Target, 4-oxalocrotonate tautomerase: MTQIKFYGRRDVWSGRRQKMSDTVHGCLNEVWRLPADKRFHRFLLLDAEDLVCPQRSERYLIVEIICFQGRSDEAKRDLIRTLFARAQEELDLPAEDLEIVILESPQVNWGIRGMPGDELALTYPVTV

Starting nanobody: EVQLVESGGGLVQAGGSLRLSCVASGITLESELMAWYRQPPGNERDWVATIARSAAAYADSVKGRFTVSRDNAKNTLYLQMNSLEPEDTATYYCWDIRQRIWGQGTLVTVSS

Modelled complex:
Amino acid sequence: MTQIKFYGRRDVWSGRRQKMSDTVHGCLNEVWRLPADKRFHRFLLLDAEDLVCPQRSERYLIVEIICFQGRSDEAKRDLIRTLFARAQEELDLPAEDLEIVILESPQVNWGIRGMPGDELALTYPVTV
Amino acid sequence: EVQLVESGGGLVQAGGSLRLSCVASGITLESELMAWYRQPPGNERDWVATIARSAAAYADSVKGRFTVSRDNAKNTLYLQMNSLEPEDTATYYCWDIRQRIWGQGTLVTVSS
């Protein structure tokens, strides 16, 4: 399971939600093999006064990736490096304006479809 | 079968330049997520650069000196290495991120 939160300026990003979502999920599909239909995204768009970001532009974007534990350090580094490259190409977002956090939690810490996450059968790899 | 074959390594003096090639077969490299890694003697593989279609990210140790590019007509990934230092001595590998396939590697030795 992977859950994504996007934090950014409303006046910059409100017309670009689909593009943000496609770019980030495309990276997860390519690097972690997350299925195309397992997309769970939330857009937390903020007024300018609600986002304090010294030495960043109005394009500043925070991507929080909340996922099951189990992927290797190198798989996480590959995703982060890919996200920086794809965001530059597809979102016109320079590296200094993108911050990424991967928040891992053991499968037992999740409640999904009425059960603990460690009782689920998955059709895609969690360890890479 | 997907295969990646590196070439262009060799002995070069510090301050010199080399261009490495990675020729792909069994896949089309256009838009493929690719990376360069290097393995210094007796050490683990270190990340050098990642390239999407055209935009690239680089390790801090090589920024401004190395450039990754591709030639879609030749199905080839390149690593241009300038201002080489002895610390750049390593076996260099290309890596296809989606296919999870390494090339065989090409040795670069930088002498002082």
């Amino acid at each position: 399971m992977t859950q994504i939160k996007f934090y950014g300026r409303r006046d910059v990003w409100s017309g670009r939600r689909q593009k943000m979502s496609d770019t980030v999920h495309g990276c997860l599909n390519e690097v972690w093999r997350l299925p195309a239909d397992k997309r769970f995204h939330r857009f937390l768009l903020l007024d300018a006064e609600d986002l304090v970001c010294p030495q960043r532009s109005e394009r500043y974007l925070i991507v929080e990736i909340i996922c099951f534990q189990g992927r290797s350090d190198e798989a996480k580094r590959d995703l982060i490096r890919t996200l920086f490259a794809r965001a530059q190409e597809e979102l016109d977002l320079p590296a200094e304006d993108l911050e990424i956090v991967i928040l891992e939690s053991p499968q037992v810490n999740w409640g999904i479809r009425g059960m603990p996450g460690d009782e689920l059968a998955l059709t895609y790899p969690v360890t890479v | 079968e997907v295969q990646l074959v590196e070439s262009g390594g060799g002995l070069v003096q510090a301050g010199g330049s080399l261009r490495l090639s990675c020729v792909a077969s069994g896949i089309t490299l256009e838009s493929e997520l690719m990376a360069w890694y290097r393995q210094p003697p007796g050490n683990e593989r270190d990340w050098v650069a990642t390239i999407a279609r055209s935009a690239a990210a680089y390790a801090d140790s090589v920024k401004g000196r190395f450039t990754v590019s591709r030639d879609n007509a030749k199905n080839t990934l390149y690593l241009q290495m300038n201002s080489l230092e002895p610390e750049d001595t390593a076996t260099y590998y290309c890596w296809d991120i989606r296919q999870r396939i390494w090339g065989q590697g090409t040795l670069v030795t930088v002498s002082s």

The site is mostly helical. One stretch of the target supplies Glu30, Val31 and Trp32, followed by the loop residue Arg33. Another runs from Glu74 to Glu89, mixing charged side chains with Thr82, Phe84 and Ala85. Loop residue Val128 also belongs to the site.

All structures and binding effects here are inferred by computation, not observed. Numbering is sequential along each chain, with no antibody scheme. Edits are always to the binder, and each variant is compared with the parent sequence, the best design so far. The first parent has no reliably modelled position on the target.

## Variant 1: positions 31 and 97

Should Ser31 to Tyr (CDR1) and Ile97 to Leu (CDR3) be made, recognition of the target is predicted to deteriorate. One edit adds an aromatic ring and the other moves a side-chain branch. Neither parent nor variant docks convincingly, so contacts cannot explain the difference. The parent stays.

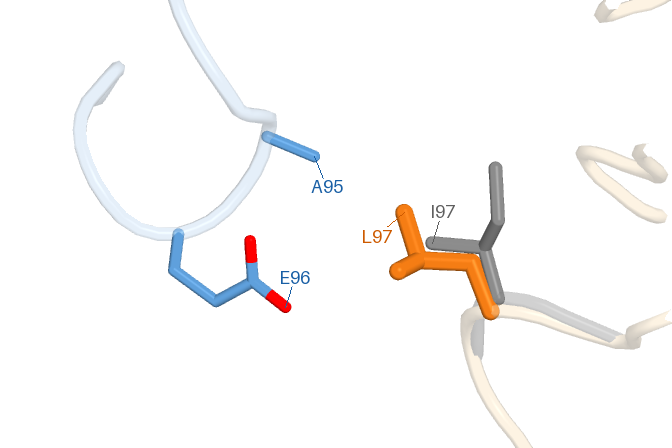
Ile97 to Leu near target Ala95 and Glu96, with the old binder laid onto the new pose and, as in all close-ups, the old side chain gray, the new orange and the target blue. Dashes in these pictures mark polar contacts in a single prediction; the text follows the consensus of the predictions, so the two can differ.

## Variant 2: positions 33 and 57

Leu33 to Tyr (CDR1) with Ala57 to Ile (CDR2) seems, in the model, to help binding greatly. A credible interface appears. Tyr33 rests against target Glu30, Thr82 and Arg86 and hydrogen-bonds to Arg86, while Ile57 covers target Arg81, Phe84 and Ala85. Both larger side chains plausibly bury helix surface, though their contributions cannot be separated. Both edits enter the parent sequence.

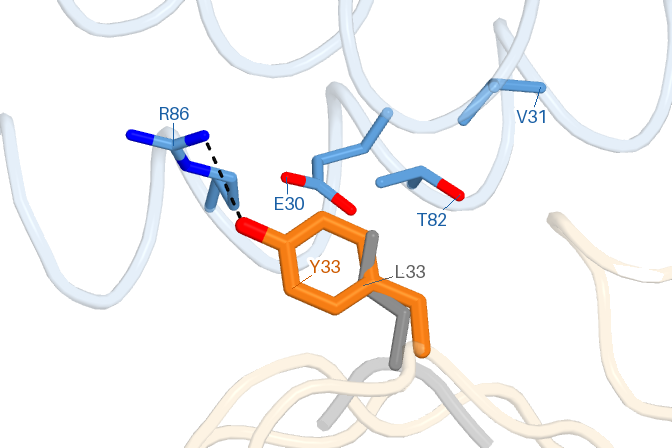
Leu33 to Tyr beside target Glu30, Val31, Thr82 and Arg86.

## Variant 3: positions 54 and 95

For this binder, Ser54 to Tyr (CDR2) with Trp95 to Phe (CDR3) is predicted to hinder binding. Tyr54 keeps the backbone hydrogen bond to target Glu89 but loses the one from the serine hydroxyl. Trp95 lies against target Glu74 and hydrogen-bonds to Asp78, whereas Phe, lacking the ring NH, only grazes Asp78. Binder Tyr37 gains a bond to Asp78, but the polar losses probably outweigh it. Neither edit is kept.

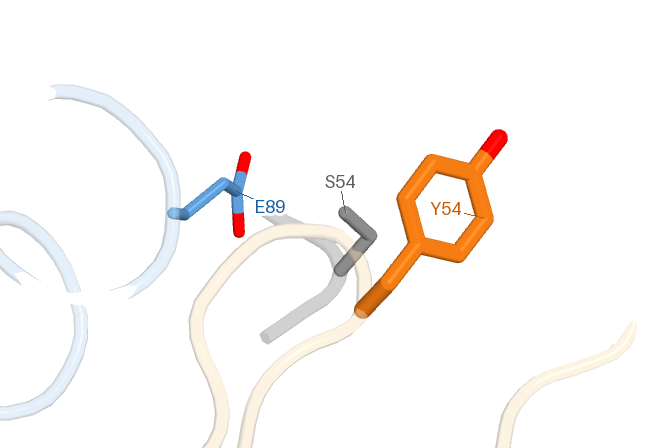
Ser54 to Tyr beside target Glu89.

## Variant 4: positions 33 and 56

With Tyr33 to Met and Ala56 to Met (CDR2), the predicted direction of binding is downward. Met33 still meets target Glu30, Thr82 and Arg86, without the hydrogen bond. Position 56 only brushes target Gln88 either way. Binder Thr50, Ile57 and Trp95 lose contact with target Arg81, Phe84 and Glu74, respectively, so a shifted fit may be the cost. The parent stays.

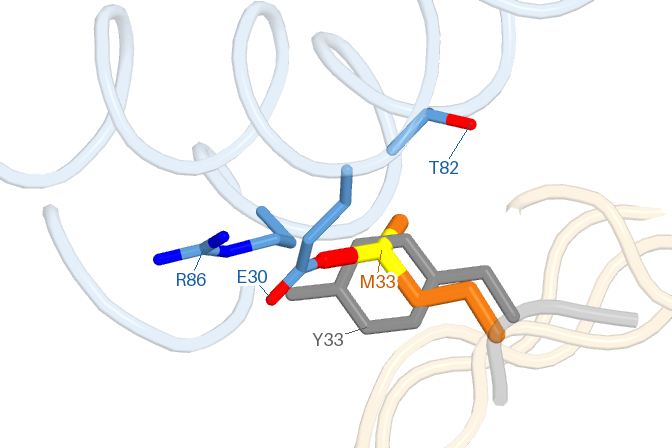
Tyr33 to Met beside target Glu30, Thr82 and Arg86.

## Variant 5: positions 55 and 98

Incorporating Ala55 to Leu (CDR2) and Arg98 to Ser (CDR3) is expected to reduce affinity. Leu55 preserves the contacts with target Glu89 and adds Gln88. Arg98 forms a salt bridge with target Glu30 and hydrogen-bonds to the backbone of Asn29 and Glu30 and, through its own backbone, to Arg33. Short, neutral Ser only hydrogen-bonds to Glu30, which is the likelier source of the decline. Both edits are dropped.

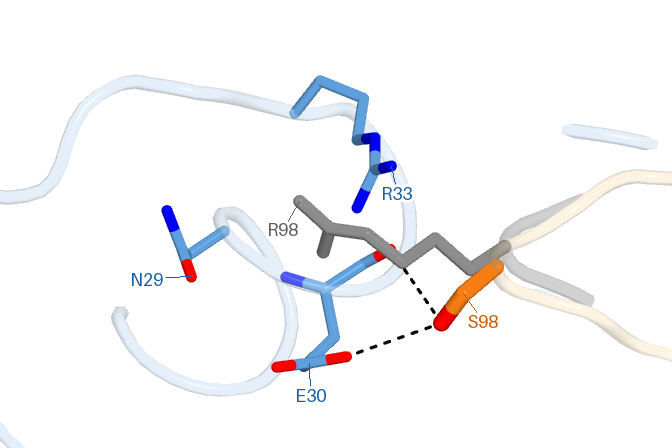
Arg98 to Ser beside target Asn29, Glu30 and Arg33.

## Variant 6: positions 33 and 100

Should Tyr33 to Arg and Arg100 to Tyr (CDR3) be made, modelled recognition deteriorates sharply, and the binder has no dependable placement. In the parent's geometry, Arg33 of the binder would bring positive charge next to target Arg86, while Tyr100 could not keep the salt bridge to target Glu74. Either might be responsible. The parent stays.

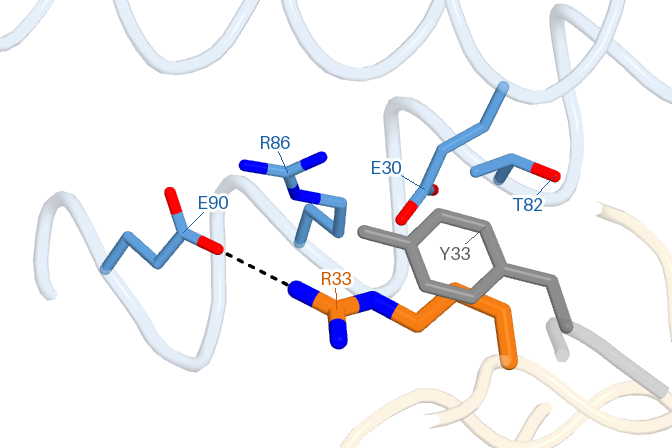
Tyr33 to Arg with target Glu30, Thr82, Arg86 and Glu90.

## Variant 7: positions 33 and 98

Tyr33 to Phe with Arg98 to Leu appears to hurt predicted binding badly, leaving the docking uncertain. Phe lacks the hydroxyl that bonds to target Arg86, and Leu offers no charge to target Glu30. As in variant 5, a decline accompanies the removal of Arg98, though again alongside another edit. Neither is kept.

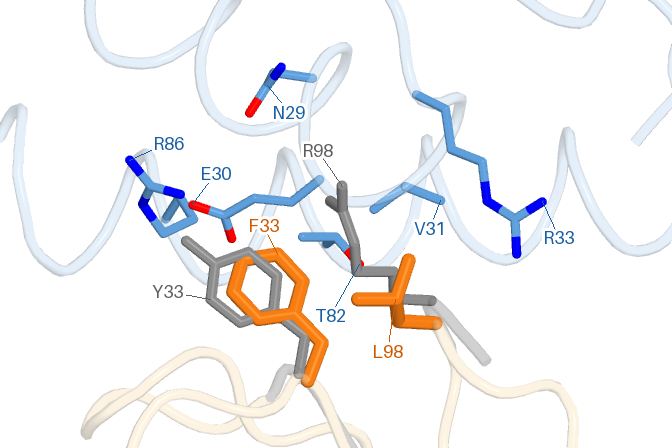
Tyr33 to Phe and Arg98 to Leu with target Asn29, Glu30, Val31, Arg33, Thr82 and Arg86.

## Variant 8: positions 33 and 100

For this binder, Tyr33 to Leu with Arg100 to Asn hinders modelled binding. Leu33 retains only target Thr82, giving up Glu30 and Arg86. Asn100 loses the salt bridge to target Glu74 and just skims target Arg33. Thinner packing and the missing charge pair could both contribute. The parent stays.

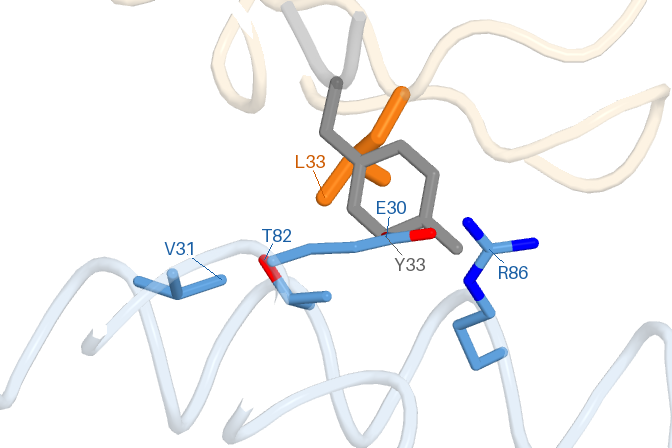
Tyr33 to Leu beside target Glu30, Val31, Thr82 and Arg86.

## Variant 9: positions 50 and 53

With Thr50 to Tyr and Arg53 to Ser, both in CDR2, computed binding moves steeply downward and no trustworthy complex emerges. Arg53 hardly reaches target Glu89, so it has little contact to lose. Thr50 sits against target Arg81, where a large ring may not fit. Both edits are dropped.

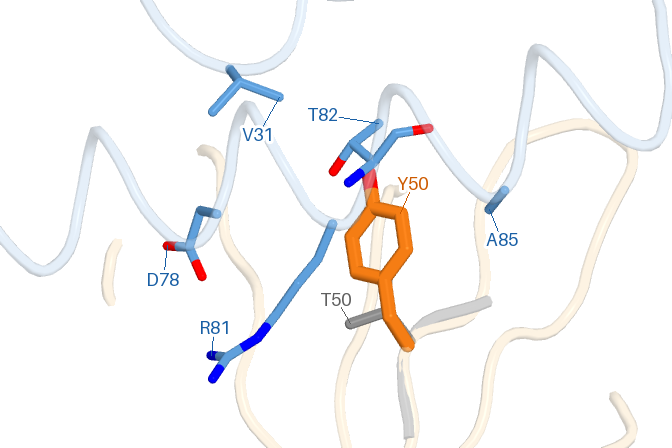
Thr50 to Tyr, laid onto the earlier pose, with target Val31, Asp78, Arg81, Thr82 and Ala85.

## Variant 10: position 53

Incorporating Arg53 to Asp is predicted to boost affinity. Where Arg only skims target Glu89, Asp forms a salt bridge with target Arg86, despite lying near the negative Glu90. Binder Tyr33 gains contact with target Val31 and binder Ala52 with Thr82, while binder Thr50 leaves Arg81. This single edit earns the credit, probably because a negative charge suits the surroundings of Arg86. Asp53 joins the parent sequence.

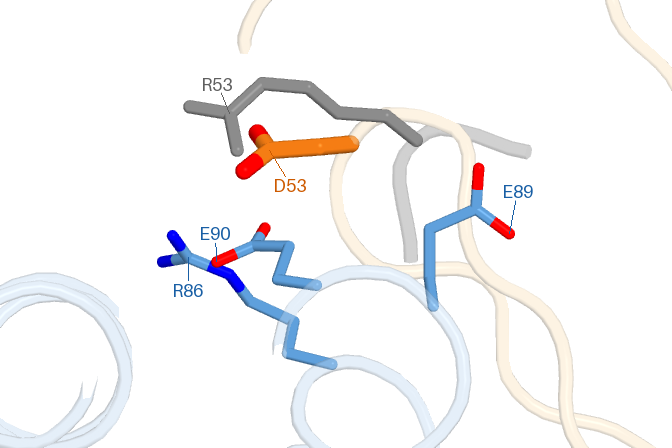
Arg53 to Asp beside target Arg86, Glu89 and Glu90.

## Variant 11: positions 52 and 55

Should Ala52 to His (CDR2) and Ala55 to Lys be made, recognition is expected to deteriorate severely. The model no longer settles on an interface. Ala52 fits against target Thr82 and Arg86, and Ala55 against Ala85, Arg86 and Glu89. Larger side chains may crowd this close approach, and Lys may also be repelled by Arg86. The parent stays.

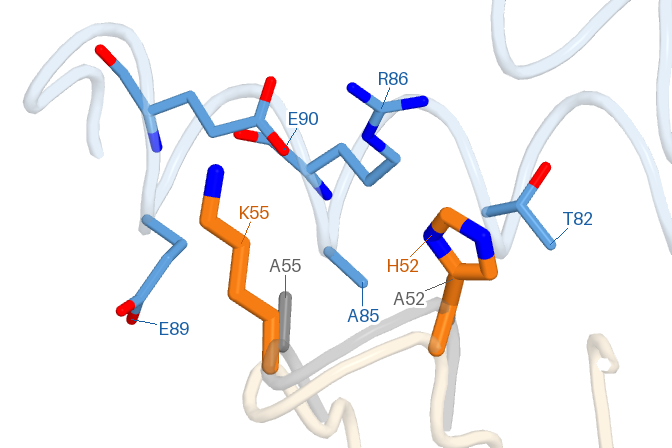
Ala55 to Lys and Ala52 to His, laid onto the earlier pose, with target Thr82, Ala85, Arg86, Glu89 and Glu90.

## Variant 12: positions 97 and 100

Ile97 to Phe with Arg100 to Lys seems to hurt modelled binding greatly, and the placement becomes unreliable. In this parent, Ile97 touches target Val31 and Asp78, while Arg100 lies against target Ala75 and forms a salt bridge with Asp78. Phe stays hydrophobic and Lys stays positive, so the contacts do not readily explain so large a drop. Neither edit is kept.

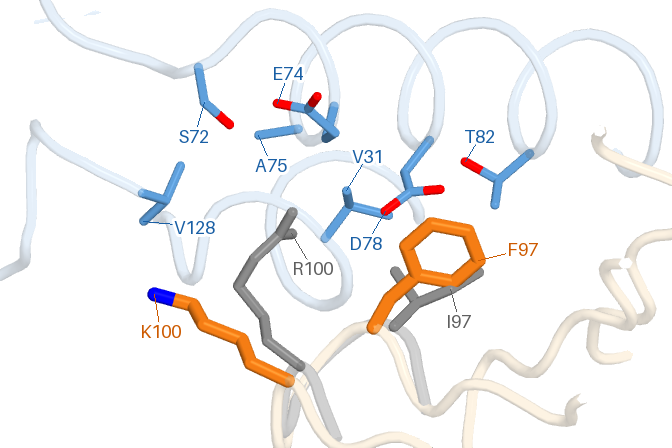
Ile97 to Phe and Arg100 to Lys, laid onto the earlier pose, with target Val31, Ser72, Glu74, Ala75, Asp78, Thr82 and Val128.

## Variant 13: positions 33 and 53

For this binder, Tyr33 to His with Asp53 to Phe is predicted to hinder binding strongly. His33 keeps the hydrogen bond to target Arg86 and most of the packing, but loses Val31. Phe53 leans on Arg86 without a salt bridge, and binder Ala55 parts from target Ala85 and Arg86. The lost charge and looser CDR2 fit are plausible causes. The parent stays.

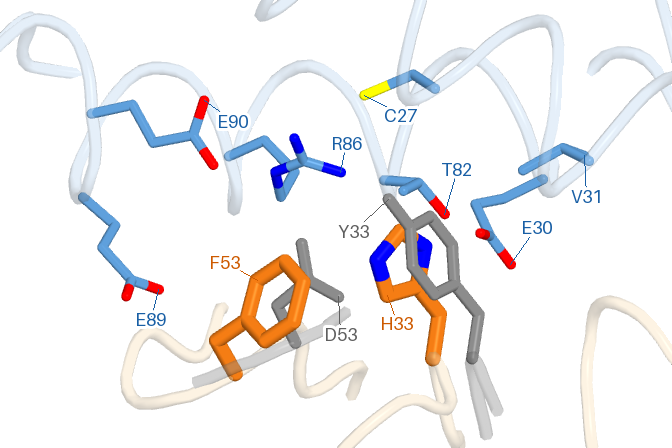
Tyr33 to His and Asp53 to Phe with target Cys27, Glu30, Val31, Thr82, Arg86, Glu89 and Glu90.

## Variant 14: positions 31 and 100

With Ser31 to Arg and Arg100 to Gly, predicted binding heads far downward, without a credible docking. Ser31 makes only glancing contact with target Glu30. Gly100 removes the side chain that meets target Ala75 and Asp78 and may loosen CDR3, making it the more obvious suspect. Both edits are dropped.

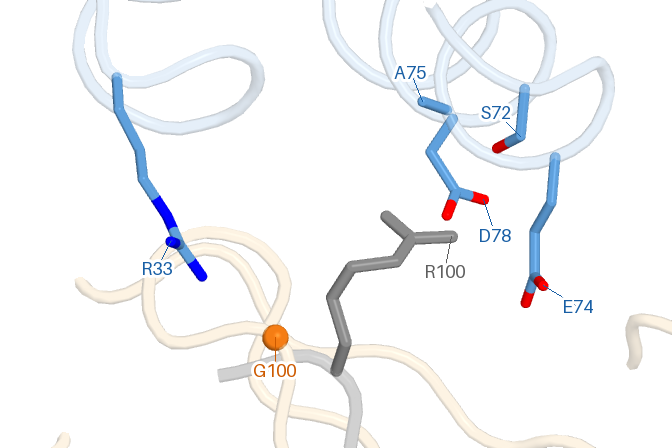
Arg100 to Gly with target Arg33, Ser72, Glu74, Ala75 and Asp78.

## Variant 15: positions 33 and 97

Incorporating Tyr33 to Phe and Ile97 to Ser is expected to reduce affinity greatly, and the binder's position is again unresolved. Phe33 cannot hydrogen-bond to target Arg86, and small, polar Ser97 would leave target Val31 and Asp78 less covered. Weakening both neighboring contacts may be too much. The parent stays.

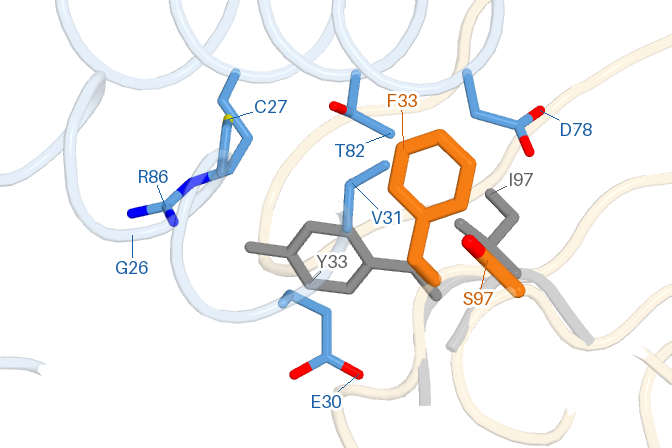
Tyr33 to Phe and Ile97 to Ser, laid onto the earlier pose, with target Gly26, Cys27, Glu30, Val31, Asp78, Thr82 and Arg86.

## Variant 16: positions 33 and 97

Should Tyr33 to Leu and Ile97 to Tyr be made, recognition is predicted to improve. Leu33 lies against target Glu30, Thr82 and Arg86, giving up Val31 and the hydrogen bond. Tyr97 keeps target Asp78 and trades Val31 for Thr82. Binder Thr50 gains target Arg81 and Thr82, and binder Ala52 moves from Thr82 to Ala85, while Asp53 loses its salt bridge.

Leu33 accompanies a decline in variant 8, so its value may depend on context, with a smaller residue here perhaps making room for the ring at 97. Both edits enter the parent sequence.

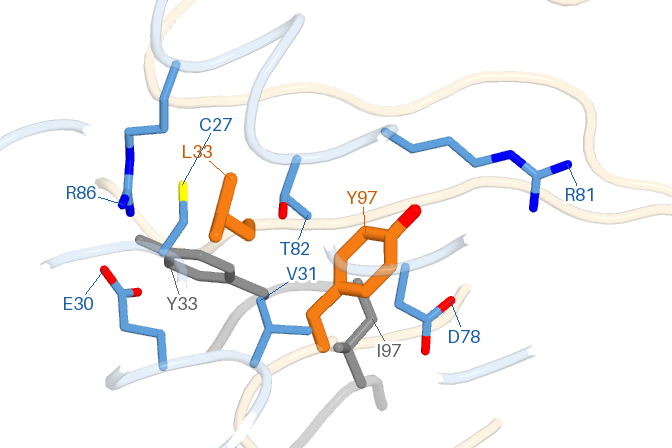
Tyr33 to Leu and Ile97 to Tyr with target Cys27, Glu30, Val31, Asp78, Arg81, Thr82 and Arg86.

## Variant 17: positions 53 and 98

Asp53 to Tyr with Arg98 to Tyr seems to hurt computed binding severely, leaving no convincing complex. Asp53 now sits against target Glu89, a like charge, so replacing it might offer relief. Tyr98, however, cannot reproduce the salt bridge from Arg98 to target Glu30, which may be the greater loss. Neither edit is kept.

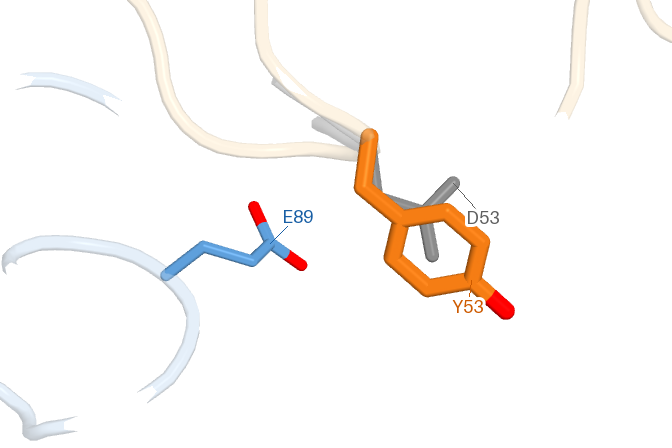
Asp53 to Tyr, laid onto the earlier pose, beside target Glu89.

## The resulting design and what the target favors

The best design is variant 16: EVQLVESGGGLVQAGGSLRLSCVASGITLESELMAWYRQPPGNERDWVATIADSAAIYADSVKGRFTVSRDNAKNTLYLQMNSLEPEDTATYYCWDYRQRIWGQGTLVTVSS

It carries Arg53 to Asp, Ala57 to Ile and Ile97 to Tyr, with position 33 back at Leu. Its predicted binding is far better than that of the start, and its interface is modelled with confidence.

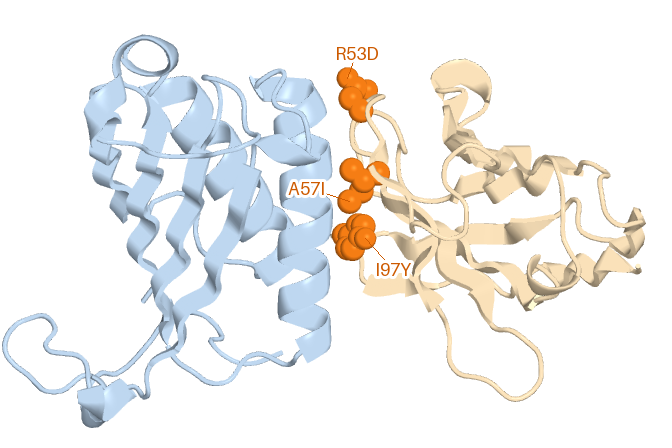
The whole final complex, target pale blue and binder pale orange, with side chains that differ from the start as orange spheres.

The predictions favor hydrophobic and aromatic cover along the target's helices: binder Ile57 on Arg81 and Phe84, Tyr97 on Asp78 and Thr82, and Leu33 on Glu30, Thr82 and Arg86. Binder framework residues Tyr37 and Trp47 also engage target Arg81. In CDR2, they favor compact Thr50, Ala52, Ser54 and Ala55, the last two hydrogen-bonding to target Glu89. Asp is preferred to Arg at binder position 53, although its salt bridge does not persist.

In CDR3, the predictions favor Arg98 opposite target Glu30, and Arg100, whose partners vary and which ends up hydrogen-bonded to the backbone of target Val31. They argue against replacing either arginine, enlarging the compact CDR2 residues or bringing positive charge near target Arg86. Most of these cautions rest on paired edits, so they are less certain for any one position.